# Substitutions in an antibody Fv against a DoxX family protein

The target is a DoxX family membrane protein from Gleimia hominis: MLSKLTDFAGRLAVAPILIVGAKSALDNAEALAPMIKKQMEQVGLSDLPVEASSLVKFNAYAQMAGAAALSLGIFKRTAAAGLATSLALTTVAGHQFWSEETEEAANAQKLHFFKNLAMIGYMVSIAGSDK

Starting Fv, numbered sequentially along each chain: VH: DVQLQESGPSLVKPSQTLSLTCSVTGDSYRALALSWIRKFPGNRLEYMGYVNLFGLAKYNPSLKSRISITRDTSKNQYYLDLNSVTTEDTATYYCANLQGYYWGQGTLVTVSA VL: DIVLTQSPATLSVTPGNSVSLSCRASQSVGTDLHWYQQKSHESPRLLIKAASTLRSGIPSRFSGSGSGTDFTLSINSVETEDFGMYFCQQDDKLPYTFGGGTKLEIK

In silico complex, binder last:
């Protein structure tokens, strides 16, 4: 009983950042597309037959759906696995502290990168849970 | 900050393989993806290719059958191999991080009998 | 391959005057056009990233503009240290390519 309440509270605590981030990505998909295209090329995905803006929008909708499912306790493990994958891709594409011009800019992105890594760890924990 | 330095032979005979090394020092995490560029006599620049942070390379199609770009992350070194060279491969060779912020000093390689 | 055509090939200017260098792409590169300076016996130095973003540490007299196929590098009040070669480079589509360069020299 207490563990179910604390598990529910933890899942709810993550939903706001996922939804806020996804909405921002939707609102700015076209502005983000050039950067995402460059990052895809850097990781070897330049040959995909889809526009980068469409990938941004798809990922944002998937994050919103995953956050809702996680909050409601519906398909928790699948939603967490999907969110972990989406967050990993978003983090590598959007917080490349190794690609920044200056140490100052790199340090700013490094903080965002590791905050996202902590959220990914939580999602992996949910995905691997027996409950 | 980040320093890049090319090294290798300055003279290579036709039909041999040109092999160059780019050594990265300083904040090497800011140069994980690396390019090779060459400048011919007459100030023409050619982008040869790059290797990404996962070790996957992309090459200029004009060089595709002859070029290999690899890396050794434990040594912070990146390698260019160009096979079957001719005098037309005489150029100054540069390494640079993929974003173009950091360049080596360049090394002149002459292909001559 | 995307051909970048730079004009003029040589530009003579008296220090203190302003100049503009042109780069025209054979097909659209969006804003994926970068400007480099190369002085004698030196490596290329990135000046402008993504058509218009001035690199940290580059003097504000340099600026870039354009998108698609037509790009301009502007130097306001040229100084003696600015003489040398200027190249544009695109990284929108493989193979990435450079322009033929513009030589900026003292009049």
């Amino acid at each position: 009983m207490l563990s179910k309440l604390t598990d529910f509270a933890g899942r709810l605590a993550v939903a706001p950042i996922l939804i806020v981030g996804a909405k921002s990505a939707l609102d700015n998909a076209e502005a983000l597309a050039p950067m995402i295209k460059k990052q895809m090329e850097q990781v070897g995905l330049s040959d995909l037959p889809v526009e980068a803006s469409s990938l941004v929008k798809f990922n944002a909708y998937a994050q919103m759906a995953g956050a809702a499912a996680l909050s409601l306790g519906i398909f928790k493990r699948t939603a967490a696995a999907g969110l972990a994958t989406s967050l990993a891709l978003t983090t590598v594409a959007g917080h490349q502290f190794w690609s920044e011009e200056t140490e100052e800019a790199a340090n700013a992105q490094k903080l965002h990168f590791f905050k996202n890594l902590a959220m990914i760890g939580y999602m992996v924990s949910i995905a691997g849970s027996d409950k | 900050d980040v320093q890049l330095q090319e090294s290798g032979p300055s003279l290579v005979k036709p039909s041999q393989t040109l092999s160059l090394t780019c050594s990265v020092t300083g904040d090497s995490y800011r140069a994980l993806a690396l390019s090779w560029i060459r400048k011919f006599p007459g100030n023409r620049l050619e982008y040869m290719g790059y290797v990404n942070l996962f070790g996957l390379a992309k090459y200029n199609p004009s060089l595709k059958s002859r070029i290999s770009i690899t890396r050794d992350t434990s040594k912070n070194q990146y390698y260019l191999d160009l096979n079957s060279v001719t005098t037309e491969d005489t150029a100054t060779y540069y390494c640079a991080n993929l974003q173009g912020y950091y360049w080596g000093q360049g090394t002149l390689v002459t292909v001559s009998a | 391959d995307i051909v970048l055509t730079q004009s003029p090939a040589t530009l003579s200017v008296t220090p203190g005057n302003s100049v503009s260098l042109s780069c025209r792409a054979s097909q659209s590169v969006g804003t994926d056009l970068h400007w480099y300076q190369q002085k004698s016996h030196e490596s290329p130095r990135l000046l402008i990233k993504a058509a218009s973003t001035l690199r940290s540490g580059i003097p504000s007299r340099f600026s870039g503009s354009g998108s698609g196929t037509d790009f301009t590098l502007s130097i306001n009040s040229v100084e003696t240290e600015d003489f040398g070669m200027y190249f544009c480079q695109q990284d929108d589509k493989l193979p990435y390519t450079f322009g033929g360069g513009t030589k900026l020299e003292i009049k």

Every structure and effect reported here comes from computational prediction rather than measurement.

1. The first variant changes light D to F at position 91 and Y to M at position 96. D91 forms a salt bridge and a backbone hydrogen bond with target K38, and Y96 hydrogen-bonds to target E41. Predicted binding is reduced, and the starting design remains the template. No reliable pose emerges, plausibly because neither nonpolar side chain can replace those polar interactions.

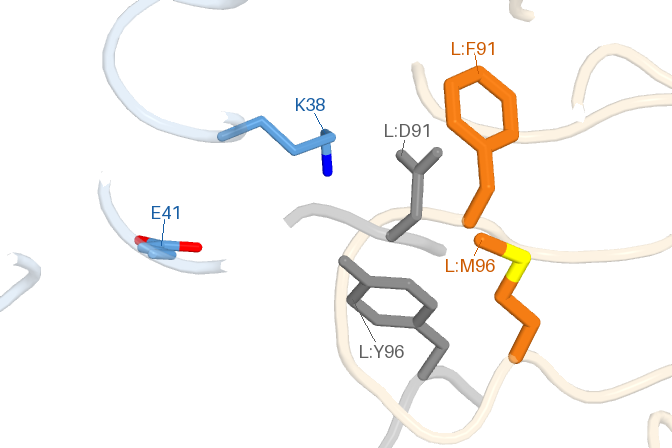
Light D91F and Y96M near target K38 and E41, with old side chains gray, new ones orange and target residues blue. The close-ups each come from a single predicted structure, whose polar contacts are dashed; the discussion ignores those that don't recur across predictions.

2. Heavy Y becomes F at position 101 and Y becomes Q at position 102. In CDR-H3, Y101 rests against target loop residue E101, and Y102 hydrogen-bonds to that residue's backbone. The modelled interface deteriorates, so both tyrosines stay. The pose is uncertain, but the lost hydroxyl at 101 or the shorter reach at 102 may loosen the hold on the loop.

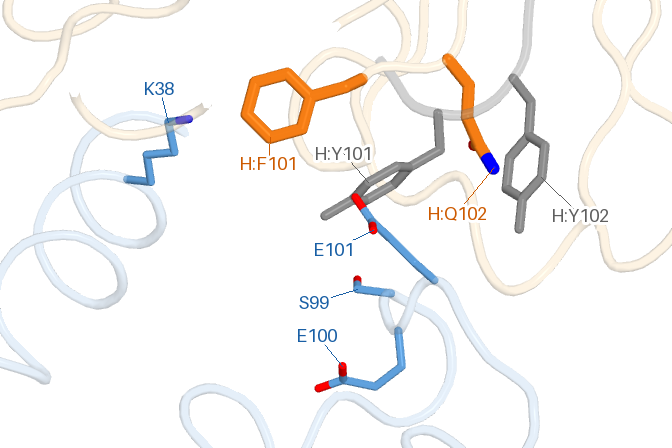
Heavy Y101F and Y102Q with target K38, S99, E100 and E101.

3. The light substitutions are D to Q at position 32, which grazes target K38, and R to N at position 55, which forms a salt bridge with target E101. The pair is expected to enhance affinity and is carried forward. Q32 lies against target P34 and K37, while N55 hydrogen-bonds to E101. Heavy K58 gains a hydrogen bond to target S46, although heavy N52 and light D91 each lose one. Glutamine's extra length may help it reach the helix, but its contribution is not isolated.

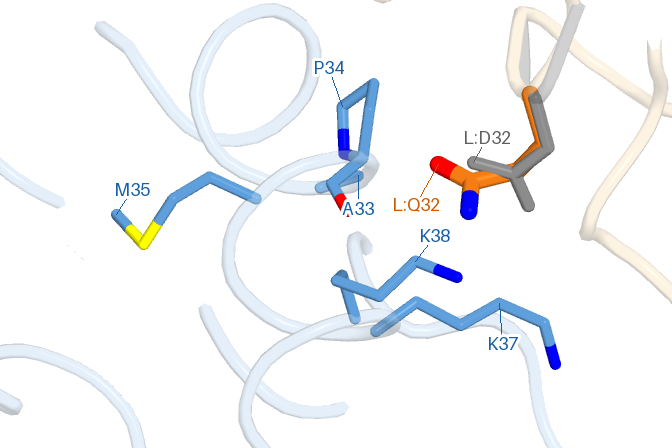
Light D32Q near target P34, K37 and K38, with the old binder laid onto the new pose.

4. This variant combines heavy A to N at position 33 with light Q to D at position 32 and D to Y at position 92. A33 touches target Q42, Q32 touches target P34 and K37, and D92 forms a salt bridge and a backbone hydrogen bond with K37. Predicted binding is sharply reduced, and the template stands. The complex cannot be placed with confidence; the larger asparagine and tyrosine may crowd the helix, and aspartate gives up glutamine's reach.

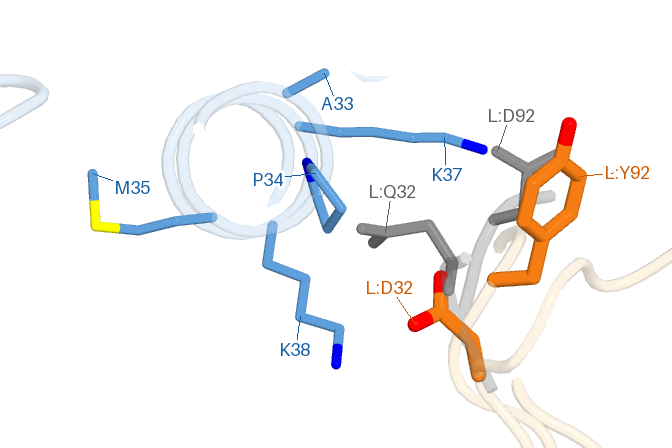
Light Q32D and D92Y beside target P34, K37 and K38.

5. Methionine enters at two heavy sites, L to M at position 53 and Y to M at position 101. L53 contacts target Q42 and V43, and Y101 contacts target E101. These changes are expected to reduce affinity and are dropped. No dependable pose is available, though flexible methionine may fit less well than a branched side chain or a flat ring.

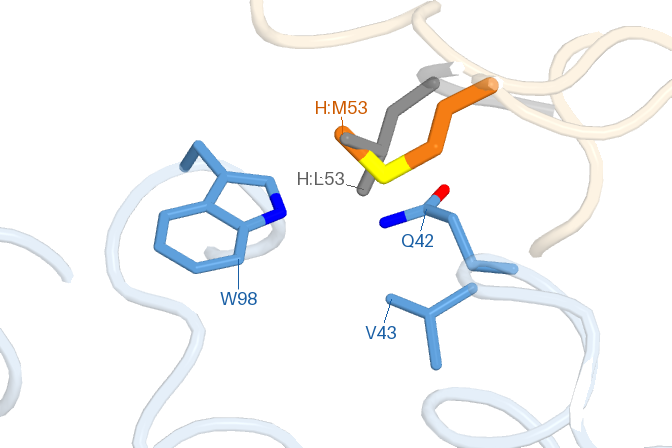
Heavy L53M with target Q42, V43 and W98.

6. The substitutions are heavy Y to N at position 50, light N to R at position 55 and light K to P at position 93. Y50 only brushes target E41 and S46, N55 hydrogen-bonds to target E101, and K93 has no persistent contact. The modelled interface improves, making this the template. N50 hydrogen-bonds to target Q42, and R55 restores the salt bridge to E101. P93 makes little contact itself, but neighboring light L94 now meets E41, so proline may act by shaping CDR-L3. Any of the three could contribute.

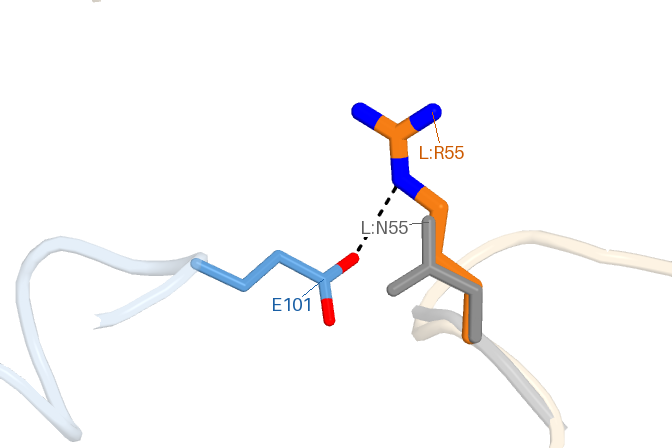
Light N55R and target E101, with the old binder laid onto the new pose.

7. Heavy F changes to V at position 54, and Y to S at position 101. F54 is in marginal contact with target V92, while Y101 lies against target E100 and E101. A large loss of affinity is predicted, and neither change is kept. The pose is unresolved, but replacing both rings with small side chains probably removes useful packing surface.

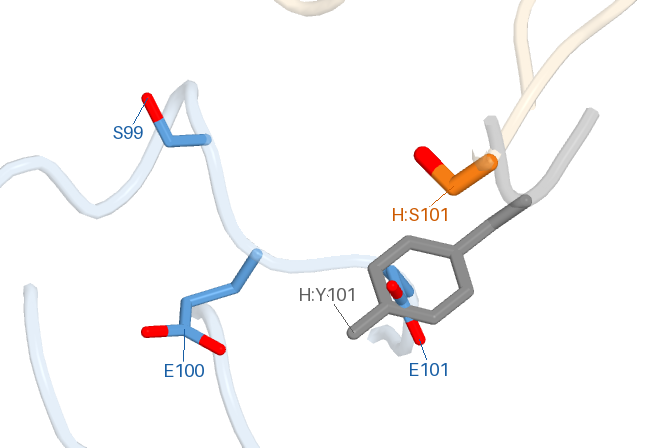
Heavy Y101S with target S99, E100 and E101.

8. Next come heavy Y to I at position 102 and light R to K at position 55. Y102 hydrogen-bonds to the backbone of target E101, and R55 pairs with its charge. Predicted binding is reduced, leaving the template in place. I102 has no lasting contact, K55 scarcely reaches E101, and heavy Q99 loses its hydrogen bond to target S99. Light K49 takes over the salt bridge and heavy N97 bonds to the backbone of target W98, apparently without making up the loss. Positive charge alone seems insufficient to keep position 55 engaged.

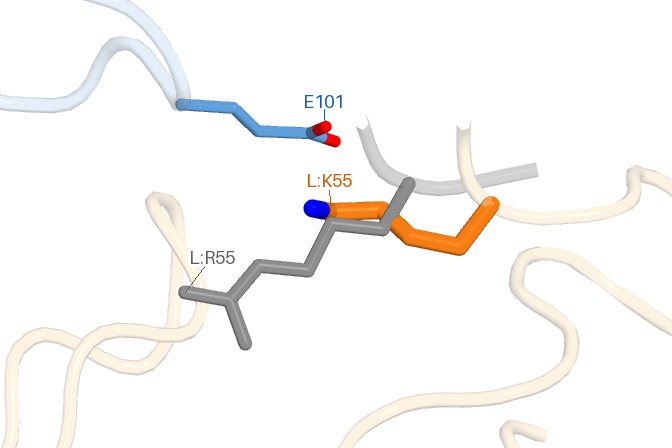
Light R55K beside target E101.

9. Leucine is introduced twice, as heavy N to L at position 50 and light D to L at position 92. N50 hydrogen-bonds to target Q42; D92 forms a salt bridge with target K37 but also sits near the like-charged E41. Predicted binding is improved, and both leucines join the template. L50 makes no consistent contact, whereas L92 lies across target P34, K37, K38 and E41, and heavy L56 now touches target V43. The likely gain is relief of repulsion, together with packing against proline and the aliphatic stems of the charged side chains.

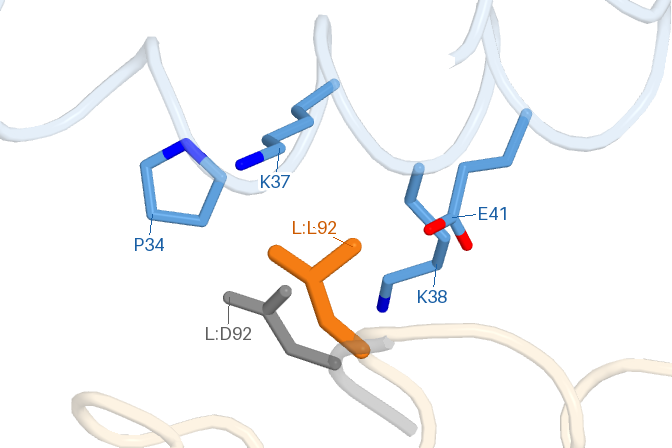
Light D92L with target P34, K37, K38 and E41.

10. In CDR-L3, light P becomes N at position 93 and L becomes K at position 94. P93 grazes target E41, against which L94 both packs and makes a backbone hydrogen bond. The modelled interface deteriorates markedly, and the template is retained. No trustworthy pose results. Although lysine could in principle pair with E41, loop rigidity and leucine's packing may matter more.

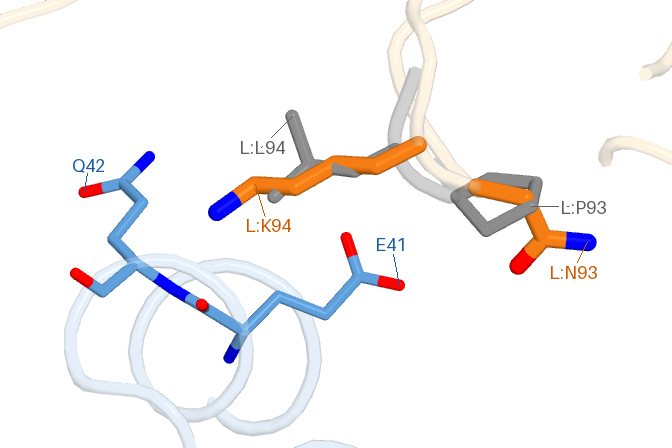
Light P93N and L94K near target E41 and Q42, with the variant laid onto the earlier design's pose.

11. This variant pairs heavy L to S at position 98 with light Q to R at position 32. L98 lightly touches target Q42, and Q32 contacts target P34 and hydrogen-bonds to K38. The combination is expected to reduce affinity greatly and is discarded. Its placement is uncertain, but arginine would bring positive charge close to the target's lysines, and serine may leave a gap.

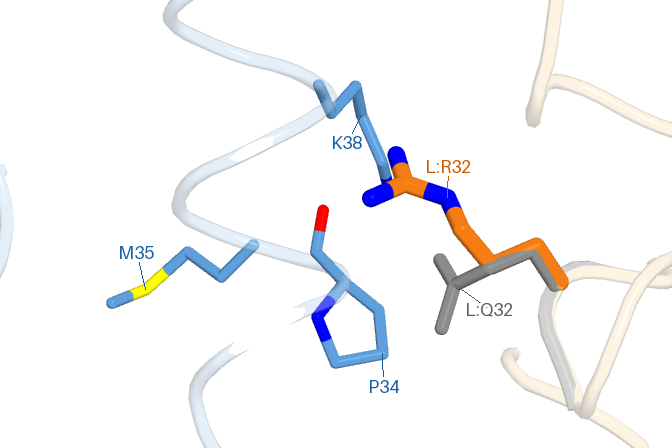
Light Q32R near target P34, M35 and K38, with the variant laid onto the earlier design's pose.

12. Heavy L to D at position 56 accompanies light L to I at position 92 and L to F at position 94. L56 contacts target V43, L92 covers the helix around target K37 and K38, and L94 engages E41. Predicted binding falls steeply, so the leucines remain. With no credible pose, the cause is open: aspartate is a poor partner for valine, and the light substitutions alter shape at closely packed sites.

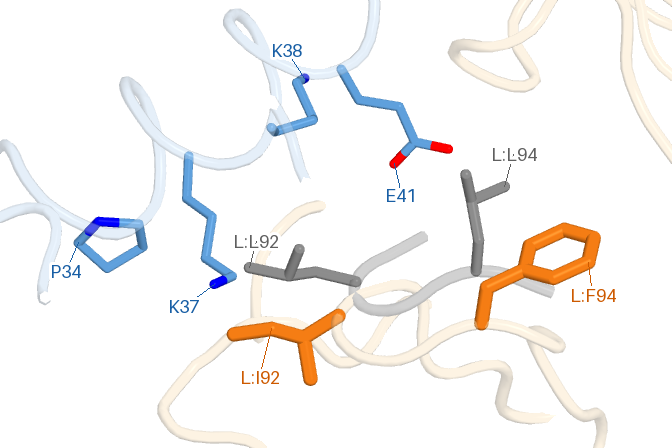
Light L92I and L94F with target P34, K37, K38 and E41.

13. The changes are heavy R to F at position 30, heavy Q to N at position 99 and light P to D at position 93. R30 hydrogen-bonds to the backbone of target E101, Q99 hydrogen-bonds to target S99, and P93 skims target E41. The modelled interface deteriorates severely, and none is adopted. The model finds no firm pose. Phenylalanine's side chain cannot donate a hydrogen bond, asparagine may fall short of S99, and aspartate may repel E41.

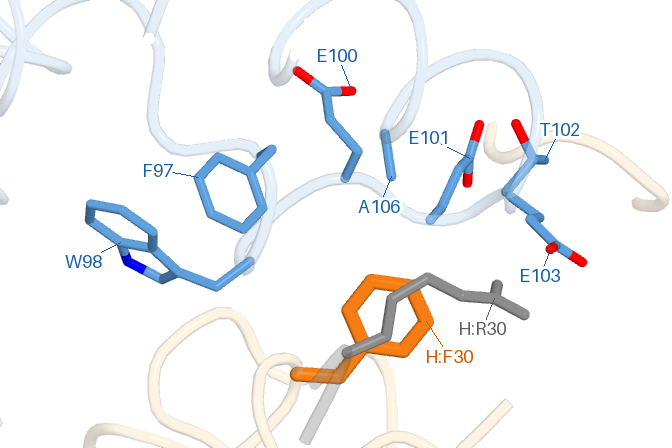
Heavy R30F with target W98, E101, T102 and E103.

14. Heavy L changes to I at position 56, beside target V43, and Q to F at position 99, which touches and hydrogen-bonds to target S99. Affinity is expected to drop substantially, and the template holds. The pose is again unreliable. With the preceding variant, this suggests that position 99 needs both glutamine's length and its polarity, although neither variant tests it alone.

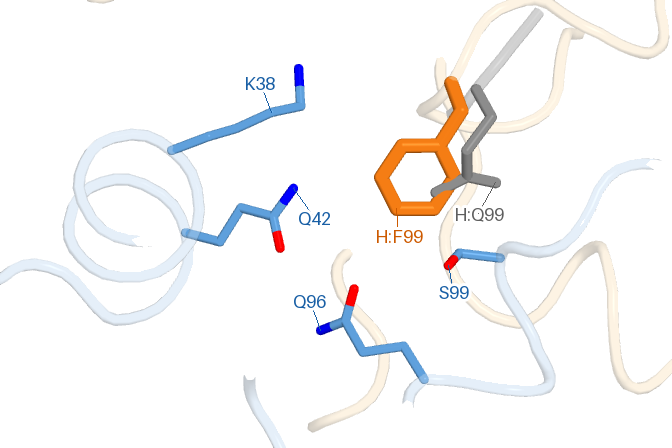
Heavy Q99F with target K38, Q42, Q96 and S99.

15. The heavy substitutions are D to A at position 27 and K to I at position 58. D27 sits near the like-charged target E103, and K58 has only glancing contact with target E41, Q42 and G44. The modelled interface improves, and this variant becomes the template. I58 settles against Q42. A27 hardly meets E103, but heavy Y29 now hydrogen-bonds to it and contacts target A106, while heavy R30 contacts target T102. Removing the repulsion probably lets CDR-H1 engage more closely, with isoleucine adding packing.

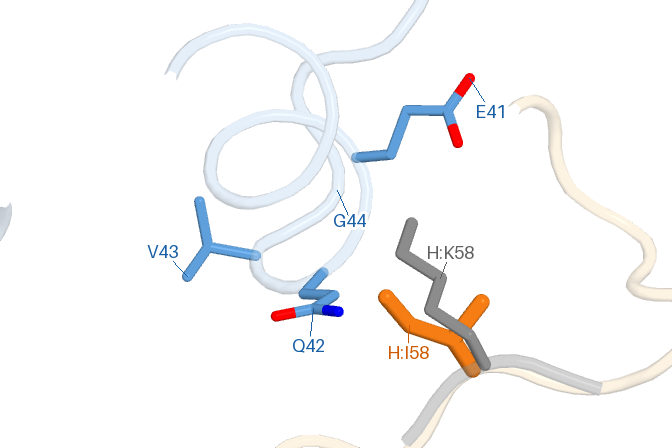
Heavy K58I with target E41, Q42, V43 and G44.

16. Heavy R becomes L at position 30, and light Y becomes R at position 96. R30 contacts target E101 and T102, hydrogen-bonds to the E101 backbone and forms a salt bridge with E103; Y96 hydrogen-bonds to target Q42. Predicted binding is strongly reduced, and the variant is set aside. L30 only grazes target W98 and E100, R96 makes slight contact with Q42, and heavy Y29 loses its bond to E103. The lost polar interactions at both sites probably explain the decline.

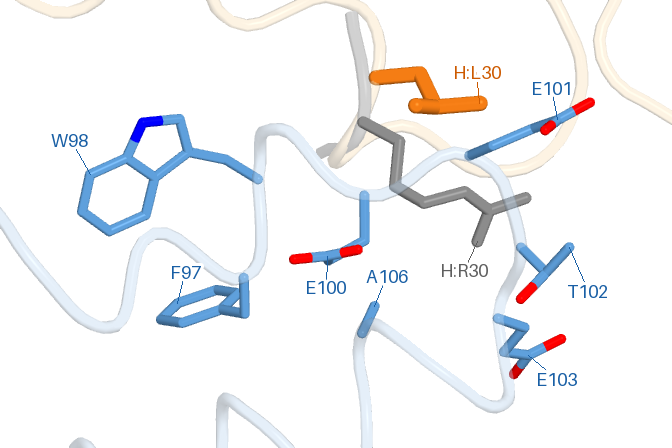
Heavy R30L with target W98, E100, E101, T102 and E103.

The best design is variant 15: VH: DVQLQESGPSLVKPSQTLSLTCSVTGASYRALALSWIRKFPGNRLEYMGLVNLFGLAIYNPSLKSRISITRDTSKNQYYLDLNSVTTEDTATYYCANLQGYYWGQGTLVTVSA VL: DIVLTQSPATLSVTPGNSVSLSCRASQSVGTQLHWYQQKSHESPRLLIKAASTLRSGIPSRFSGSGSGTDFTLSINSVETEDFGMYFCQQDLPLPYTFGGGTKLEIK

It differs from the start by heavy D27A, Y50L and K58I and light D32Q, D92L and K93P. Its predicted binding is much improved, and confidence in the modelled interface is moderate.

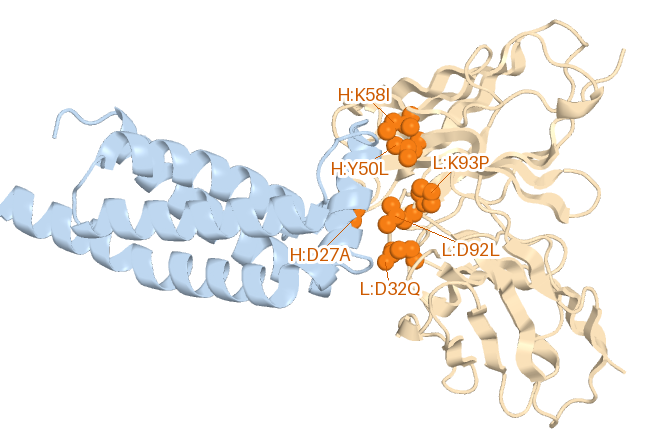
The final complex, with the target pale blue, the binder pale orange and side chains that differ from the start as orange spheres.

The predictions favor a binder that engages two target patches, although no substitution was tested alone. Along the helix from target P34 to V43, they favor a mix of packing and polar pairing. Light D91 and Q32 supply a carboxylate and an amide for target K38, while light L92 and L94, flanking P93, cover the helix through E41. Light Y96 and heavy N52 hydrogen-bond to target Q42, and nonpolar heavy F54, I58 and L98 lie against Q42 and V43.

Around the acidic stretch from target S99 to E103, the predictions favor long hydrogen-bond donors and aromatic rings: arginine at heavy 30 and light 55, glutamine at heavy 99, and tyrosine at heavy 29, 101 and 102. Heavy L53 adds nonpolar contact with neighboring target W98. The predictions disfavor acidic side chains near target E41 or E103, added positive charge beside K38, and shorter or nonpolar replacements for the residues holding the loop. Even similar side chains, such as isoleucine for light L92 or lysine for light R55, should not be assumed interchangeable.